# What makes a minibinder better against GreA, swap by swap

The target is transcription elongation factor GreA from Bacteria.

Target sequence: MSTKQNEESKQPIKHGGKHLLTREGYNKLYAELEDLKNNKRQEIAERIRQAKAFGDISENAEYDEAKKDQAFIEGRIQQLENILSDCEIIESEDVDVHEVNIGCTVTIVNLNTHENITVTIVGTYEAKPQEDKISNVSPLGRELLGHEAGDVVRVVTPKGDVKYRILKISRG

Starting binder, a 78-residue minibinder and the first parent sequence: MSEELKEIIKSIEKIKEFPEDFEPDADNLLTQLAKLGMKGNKIAKKLFYKVLEMMQEGEDIYDILDFVEEEIEEEEEQ

The predicted pose of the binder on its target:
């Protein structure tokens, strides 16, 4: 019985949601989660307790505000727990500008329009489209990963396939 | 309107204009809103909770983007 590895390029991560993090990114999110659970949650609970003990200062304005902040804090905790429970840490010790990796800035040319585009591949939680930082799991980001300068990648869109040629790969 | 909220609007507009390059990601939107909410932006706190709720209800990502954009623009007109 052969050990069937998925052809890594043909089967996108079949679970549709692994969160790829650098070691540093993981540590930052973990520290934030710990601060929220161990400090912020208690601070909000104390604010709620004090608002109730002080009575109705102004139609429960402080109580209402504290409850909204509680919902926000609990929501962020929920998000971070979800991310950290289903993530894969990518070690960045392999600094190789011969192929596209997270942290690389890539110059590509659209082979249909001949326009050049420069994007930086980042993790999902660092994506900033307005700064041309795309996620490693976006259609373009995913197709670029692992390729070298000179390679052509194909991105499927609702309007049809768009082909890009990688012109240059640089570090971040 | 705060500059950070303007950047969220610009991000949404870029996603809508270039869907081939910038796939919408609700977790990324939540993270941007969370960063502003932690700094005290009350609109971002409200939107964070609403977006999280919409995600749990299975709302389409483009409907979520429209909602966020409309809410931010309404607050600016007030």
């Amino acid at each position: 019985m052969s050990t069937k590895q998925n052809e890594e390029s043909k089967q996108p991560i079949k679970h549709g949601g692994k969160h790829l993090l650098t070691r540093e990114g993981y540590n930052k999110l973990y520290a934030e989660l710990e601060d929220l659970k161990n400090n912020k949650r208690q601070e909000i609970a104390e604010r709620i307790r004090q608002a109730k003990a002080f009575g109705d200062i102004s139609e429960n304005a402080e109580y209402d505000e504290a409850k909204k902040d509680q919902a926000f804090i609990e929501g962020r905790i929920q998000q971070l727990e979800n991310i950290l429970s289903d993530c894969e840490i990518i070690e960045s010790e392999d600094v190789d500008v011969h192929e596209v990796n997270i942290g690389c800035t890539v110059t590509i040319v659209n082979l249909n329009t001949h326009e050049n585009i420069t994007v930086t591949i980042v993790g999902t939680y660092e994506a900033k489209p307005q700064e041309d930082k795309i996620s490693n799991v976006s259609p373009l980001g995913r197709e670029l990963l692992g390729h070298e300068a000179g390679d052509v990648v194909r991105v499927v869109t609702p309007k049809g396939d768009v082909k890009y040629r990688i012109l240059k790969i640089s570090r971040g | 309107m705060s500059e950070e909220l303007k950047e969220i609007i610009k991000s949404i507009e870029k996603i809508k204009e270039f869907p081939e390059d910038f796939e919408p990601d609700a977790d990324n939107l939540l993270t941007q809103l969370a960063k502003l909410g932690m700094k005290g932006n009350k609109i971002a706190k409200k939107l964070f909770y609403k977006v999280l709720e919409m995600m749990q209800e299975g709302e389409d990502i483009y409907d979520i983007l429209d909602f966020v954009e409309e809410e931010i623009e309404e607050e600016e007109e007030q």

The structures here, and every claim about binding, come from a structure prediction model; nothing was measured at the bench.

## The loop, helix 1 and the start of helix 2

The first design was F22→Y + D25→A, both in the binder's loop between helices 1 and 2. F22 packed on the target's P129, D132 and I134, while D25 only grazed T124. Predicted binding verdict: steady, so the parent sequence stayed as it was. The binder shifted in the model, and neither Y22 nor A25 kept a steady contact. Nearby F18, D21 and P24 picked up new packing on the target, which may have offset the losses.

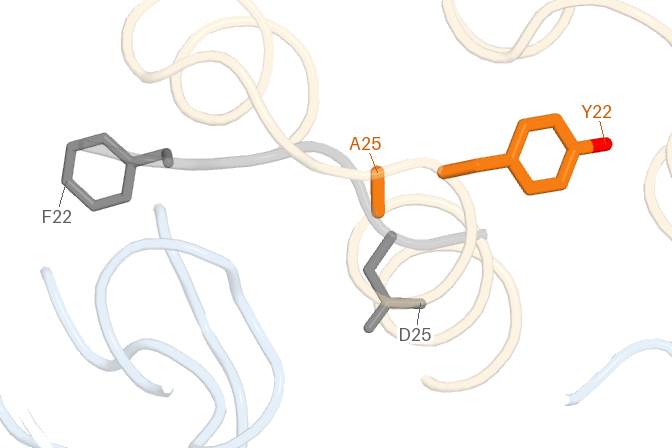
F22→Y + D25→A, with the old side chains in gray and the new ones in orange; no target residue, which would be blue, is close enough to be drawn. Throughout, dashed lines are the polar contacts of just the one model drawn; a bond that most other predictions lack is treated as absent in the text.

Next came S11→H + D27→R + N28→Q. S11 in helix 1 brushed P129 and Q130. At the start of helix 2, D27 made a backbone H-bond to Q79 and packed on Y125, and N28's side chain bonded to the backbone of T124 and A127. Relative to the parent sequence, the model made this interaction weaker, and the swaps were dropped. H11 packed on P129, but R27 and Q28 kept only packing contacts, and K14 lost its salt bridge with D132. The lost polar contacts probably mattered, though no single swap can be blamed.

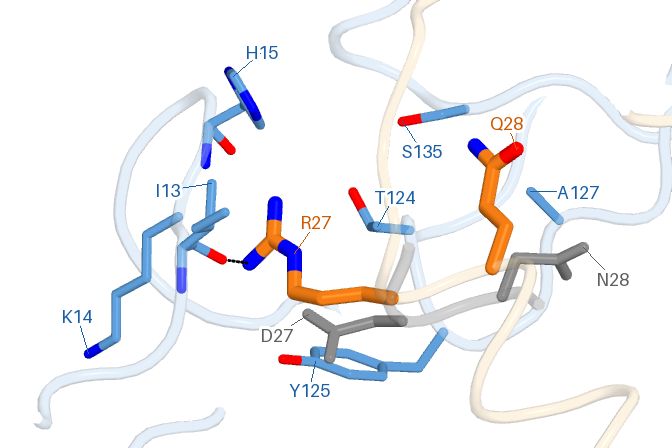
D27→R + N28→Q near the target's T124, Y125 and A127.

The third design was E7→Y + N28→Q + A34→Y. E7 in helix 1 sat near the target's E131, a like charge; N28 was as before; A34 in helix 2 packed on F72 and R76. The mutant was predicted to bind about as well as the parent sequence, which was kept. Y7 packed on Q130, Y34 held the same two neighbors as A34, and Q28 still bonded to the backbone of A127. Q28 is longer but has the same amide group, which likely explains why that bond survived.

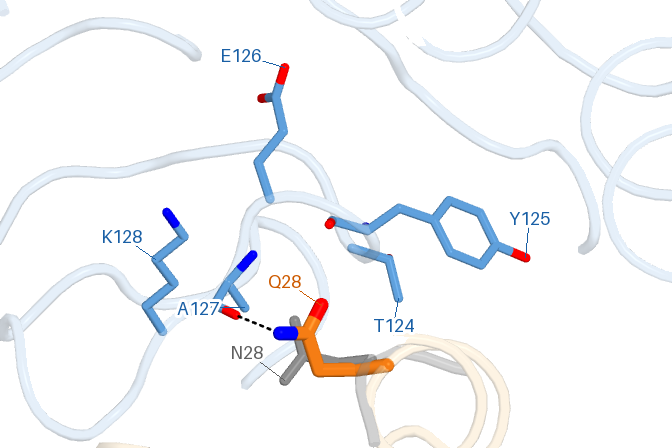
N28→Q beside the target's T124, Y125, E126, A127 and K128.

## The loop and the charged face of helix 3

D21→G + K42→L + K45→V came next. D21, in the loop, H-bonded to Y164. In helix 3, K42 made a salt bridge with the target's E65, and K45 made one with D69 while packing on F72. In the model this variant was a far weaker binder than the parent sequence, which carried on unchanged. No trustworthy placement came out, so there are no new contacts to read. Removing two positive charges that faced acidic residues is a plausible cause, but D21→G was in the mix too.

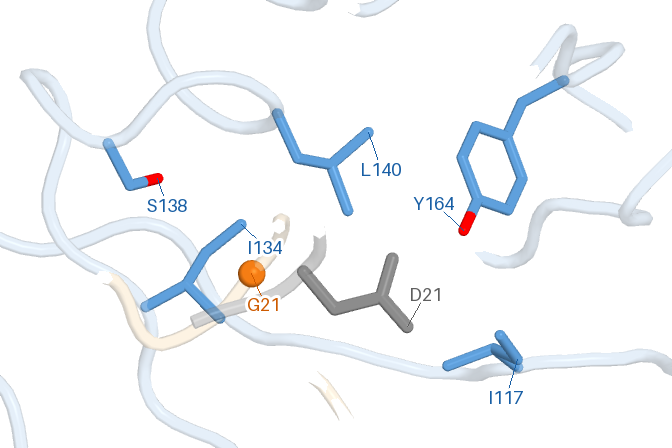
D21→G near the target's I117, I134, S138, L140 and Y164.

Then E23→M + D27→T + L30→H. E23 in the loop packed on S138 and P139, D27 had its backbone H-bond to Q79, and L30 in helix 2 packed on Q79. Scored on predicted binding, the verdict was a loss, and the parent sequence stood. M23 made only glancing contacts, T27 packed on T124 and Y125 without the backbone bond, and H30 swapped packing for an H-bond to Q79. The missing bond at position 27 is one likely contributor among three swaps.

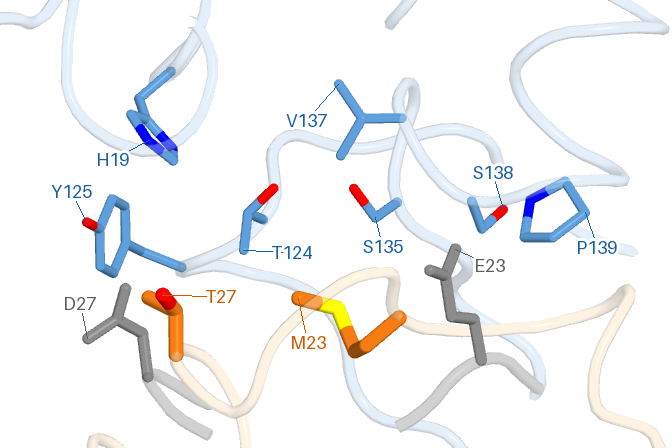
E23→M + D27→T near the target's T124, Y125, S138 and P139.

D25→E + D27→Y + L52→I followed. D25 barely reached T124, D27 was the residue just described, and L52 in helix 3 packed on G75. Predicted binding verdict: much worsened, and none of it was kept. With no reliable placement, the contacts can't say why. A bulky aromatic at position 27 may have fitted badly, but that is a guess.

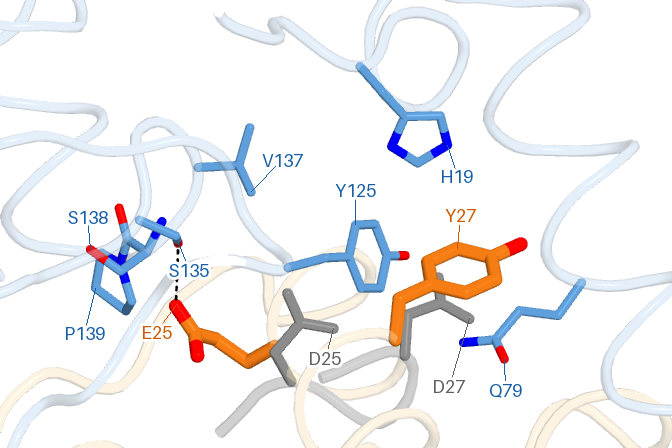
D27→Y + D25→E near the target's Q79, Y125, V137 and S138.

The next design was D21→I + K45→R + Y49→V. D21 H-bonded to Y164, K45 paired with D69 and packed on F72, and Y49 in helix 3 packed on A71. Relative to the parent sequence, the predicted interaction was far stronger, and all three swaps became the new parent. I21 packed on I117 and L140, R45 kept both of K45's contacts, and V49 touched F72 as well as A71. Putting a greasy side chain against greasy target residues at 21 probably helped, but the three gains weren't separated.

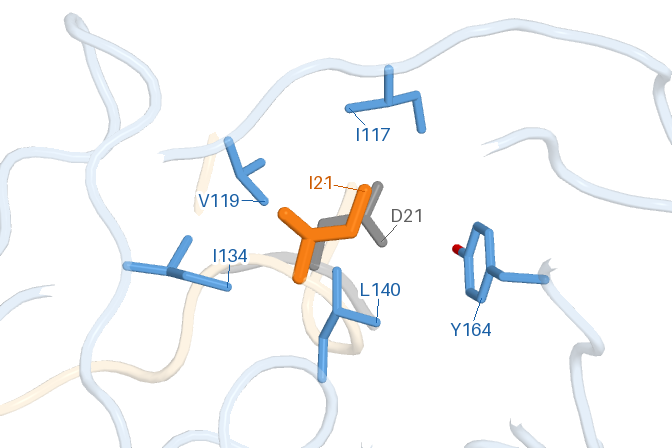
D21→I near the target's I117, V119, I134, L140 and Y164.

## The loop again, with helices 1 and 3

From that parent came D25→V + V49→L. D25 only brushed H15 and T124 of the target; V49 packed on A71 and F72. The mutant was predicted to bind about as well as the parent sequence, so it was not carried forward. V25 held nothing steady, and L49 packed on the same two residues as V49. Both are mid-sized greasy side chains, which fits the flat result.

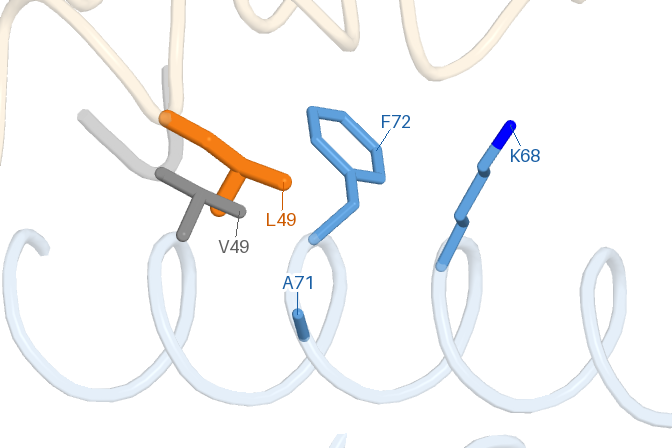
V49→L near the target's K68, A71 and F72.

K14→Q + D25→Q + Q56→M was next. K14 in helix 1 bonded to the backbone of P129, packed on it and made a salt bridge with D132; D25 was still a grazing contact; Q56 in helix 3 H-bonded to Q78. In the model this variant was about the same as the parent sequence, which stayed. Q14 and M56 hardly touched the target, while Q25 gained an H-bond to T124. That gain may have covered some of the losses, but the contacts don't fully explain a level result.

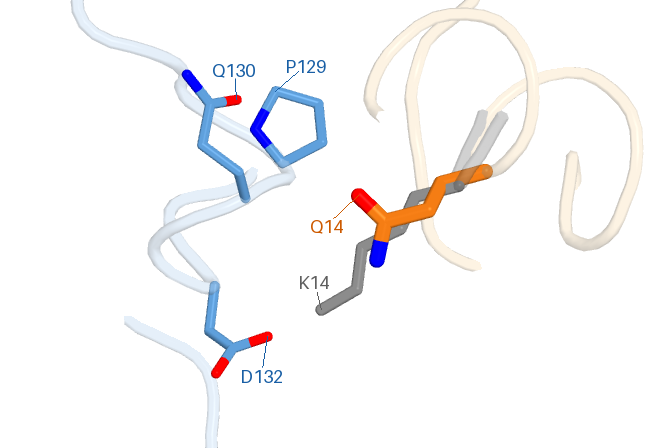
K14→Q near the target's P129, Q130 and D132.

P19→F + E23→Y + R45→W followed. P19 in the loop lightly touched P139, E23 packed on S138 and P139, and R45 paired with D69 and packed on F72. Scored on predicted binding, the verdict was a large loss, and the swaps were discarded. The model gave no dependable placement. Tryptophan can't replace arginine's charge opposite D69, a likely problem, though two bulky aromatics also went into the loop.

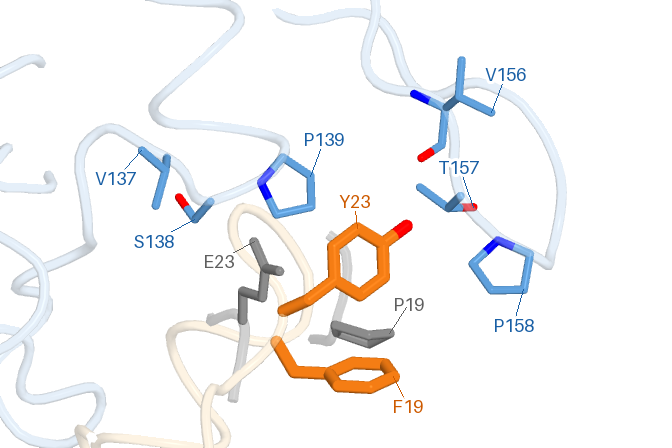
E23→Y + P19→F, laid onto the earlier design's pose, near the target's S138, P139, T157 and P158.

## The middle of helix 3

Now F48→L + E57→K. F48 packed on F72, G75, R76 and Q79; E57 had no steady contact. Predicted binding verdict: worsened, and the parent sequence held. L48 kept F72 and G75 but lost R76 and Q79, while K57 still touched nothing. The smaller, non-aromatic side chain at 48 probably covered less of the target.

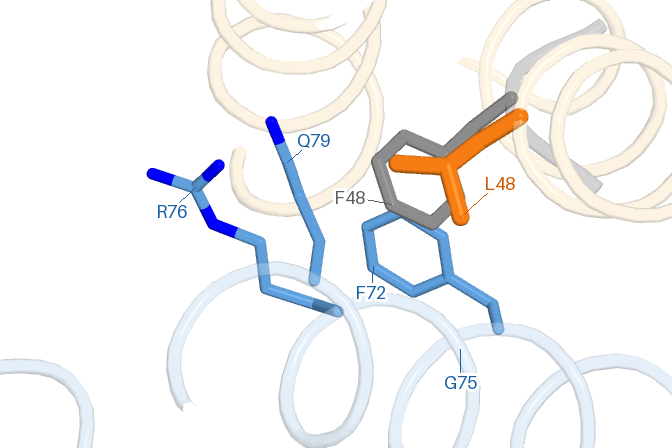
F48→L near the target's F72, G75, R76 and Q79.

S11→V + F48→P + L52→M went back to the same helix. S11 now H-bonded to Q130, F48 had its four neighbors, and L52 packed on G75. Relative to the parent sequence, the predicted interaction was far weaker, so nothing was kept. V11 packed on P129 and Q130, but P48 and M52 held nothing steady, the binder moved, and helix 2 lost its bonds from D27 and N28. Proline inside a helix usually disrupts it, which is the likeliest reason.

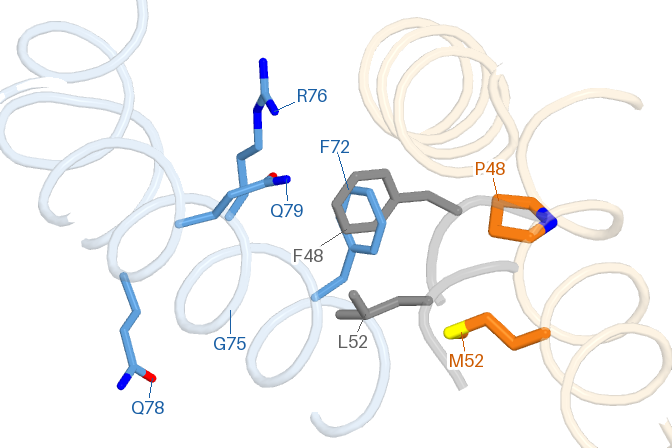
F48→P + L52→M near the target's F72, G75, R76, Q78 and Q79.

## The loop and the start of helix 2

E20→P + D27→N came next. E20 in the loop packed on T157, and D27 had its backbone H-bond to Q79. The mutant was predicted to bind about as well as the parent sequence, which was retained. P20 still packed on T157. N27 kept the backbone bond and added a side-chain H-bond to Q79. With the old contacts preserved, little change is unsurprising.

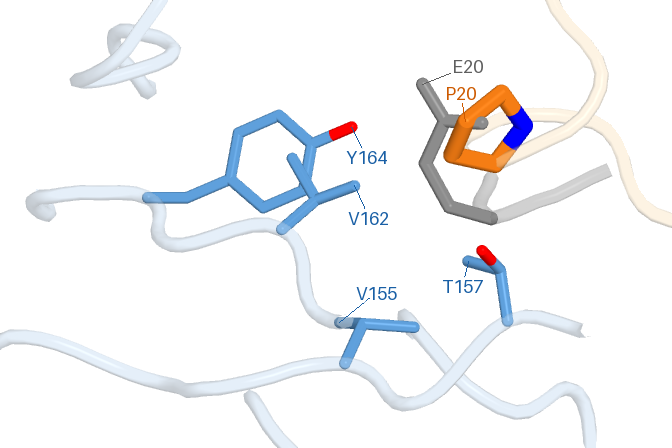
E20→P near the target's V155, T157, V162 and Y164.

Then F22→Y + E23→G. F22 packed on P129, D132 and I134; E23 packed on S138 and P139. In the model this variant was a stronger binder than the parent sequence, and both swaps were carried forward. Y22 stayed on P129 and I134 and H-bonded to D132, G23 barely met P139, and I21 gained a backbone H-bond to S138. Tyrosine's hydroxyl probably helped beside an acidic residue, but glycine's share is unknown.

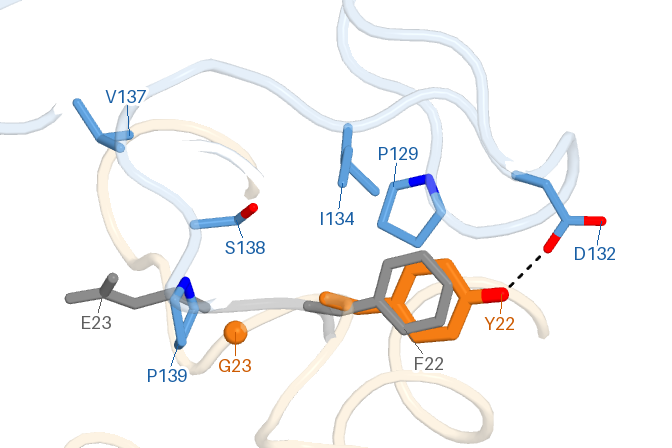
F22→Y + E23→G near the target's P129, D132, I134, S138 and P139.

## Helices 2 and 3, then helix 1

L30→Q + R45→E + F48→G was next. L30 packed on Q79, R45 paired with D69 and packed on F72, and F48 packed on its four residues. Scored on predicted binding, the verdict was a large loss, and the parent sequence remained. Q30 H-bonded to Q79, E45 sat near D69 as a like charge, and G48 held nothing steady. Repulsion at 45 and an emptied spot at 48 both look harmful, and they can't be separated.

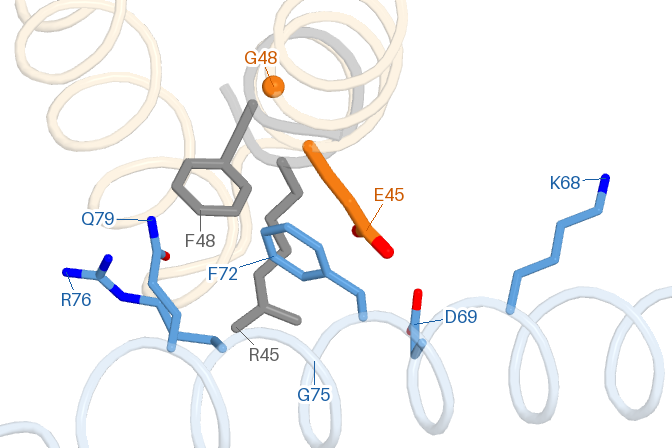
R45→E + F48→G near the target's D69, F72, G75, R76 and Q79.

S11→G + I15→V + K35→E followed. In helix 1, S11 packed on P129 and H-bonded to Q130, and I15 packed on P129. K35 in helix 2 bonded to the backbone of Y125. Predicted binding verdict: improved, and all three swaps were adopted. G11 made only slight contact, V15 still packed on P129, and E35 just reached K128. Contacts were mostly lost, so they don't explain the gain.

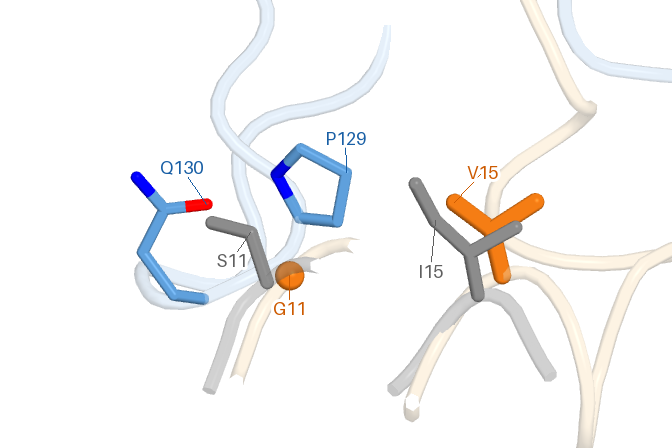
S11→G + I15→V near the target's P129 and Q130.

That last parent sequence is the best overall, predicted to bind far more strongly than the starting binder.

Final binder: MSEELKEIIKGIEKVKEFPEIYGPDADNLLTQLAELGMKGNKIARKLFVKVLEMMQEGEDIYDILDFVEEEIEEEEEQ

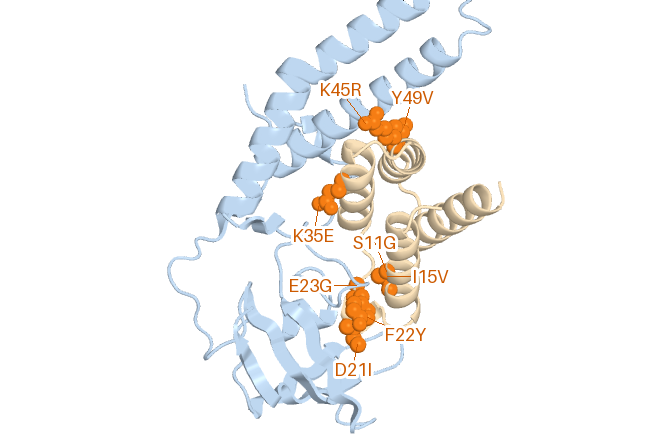
The whole final complex, with the target in pale blue, the binder in pale orange and the side chains changed from the start as orange spheres.

## What this target wants from a binder

The predictions favor a helix 3 that is greasy in the middle and positively charged beside it. Position 48 wants a large aromatic: F48 covers F72, G75, R76 and Q79, and every design with leucine, proline or glycine there fared worse. Position 45 wants a positive charge facing D69. Lysine and arginine both made that salt bridge, while valine, tryptophan and glutamate appeared only in designs that fell badly, always with other swaps. Position 49 suits valine or leucine against A71 and F72. L52 is best left alone, with the same caution about combined swaps.

In the loop, isoleucine at 21 suits the greasy surface around L140, and tyrosine at 22 can pack on P129 and I134 while bonding to D132. Both arrived with partners, so their separate worth is unproven. Position 25 tolerated alanine, valine and glutamine.

At the start of helix 2, aspartate or asparagine at 27 keeps the backbone bond to Q79; arginine, threonine and tyrosine came with losses. Position 28 wants an amide side chain for the backbone of A127. Leucine at 30 looks safer than histidine or glutamine. In helix 1, a small greasy residue at 15 is enough for P129, and K14's salt bridge with D132 seems useful but not essential.

Avoid negative charge facing D69, proline or glycine in the middle of helix 3, and bulky aromatics at 19, 23 or 27, though the evidence on those aromatics comes only from combined swaps.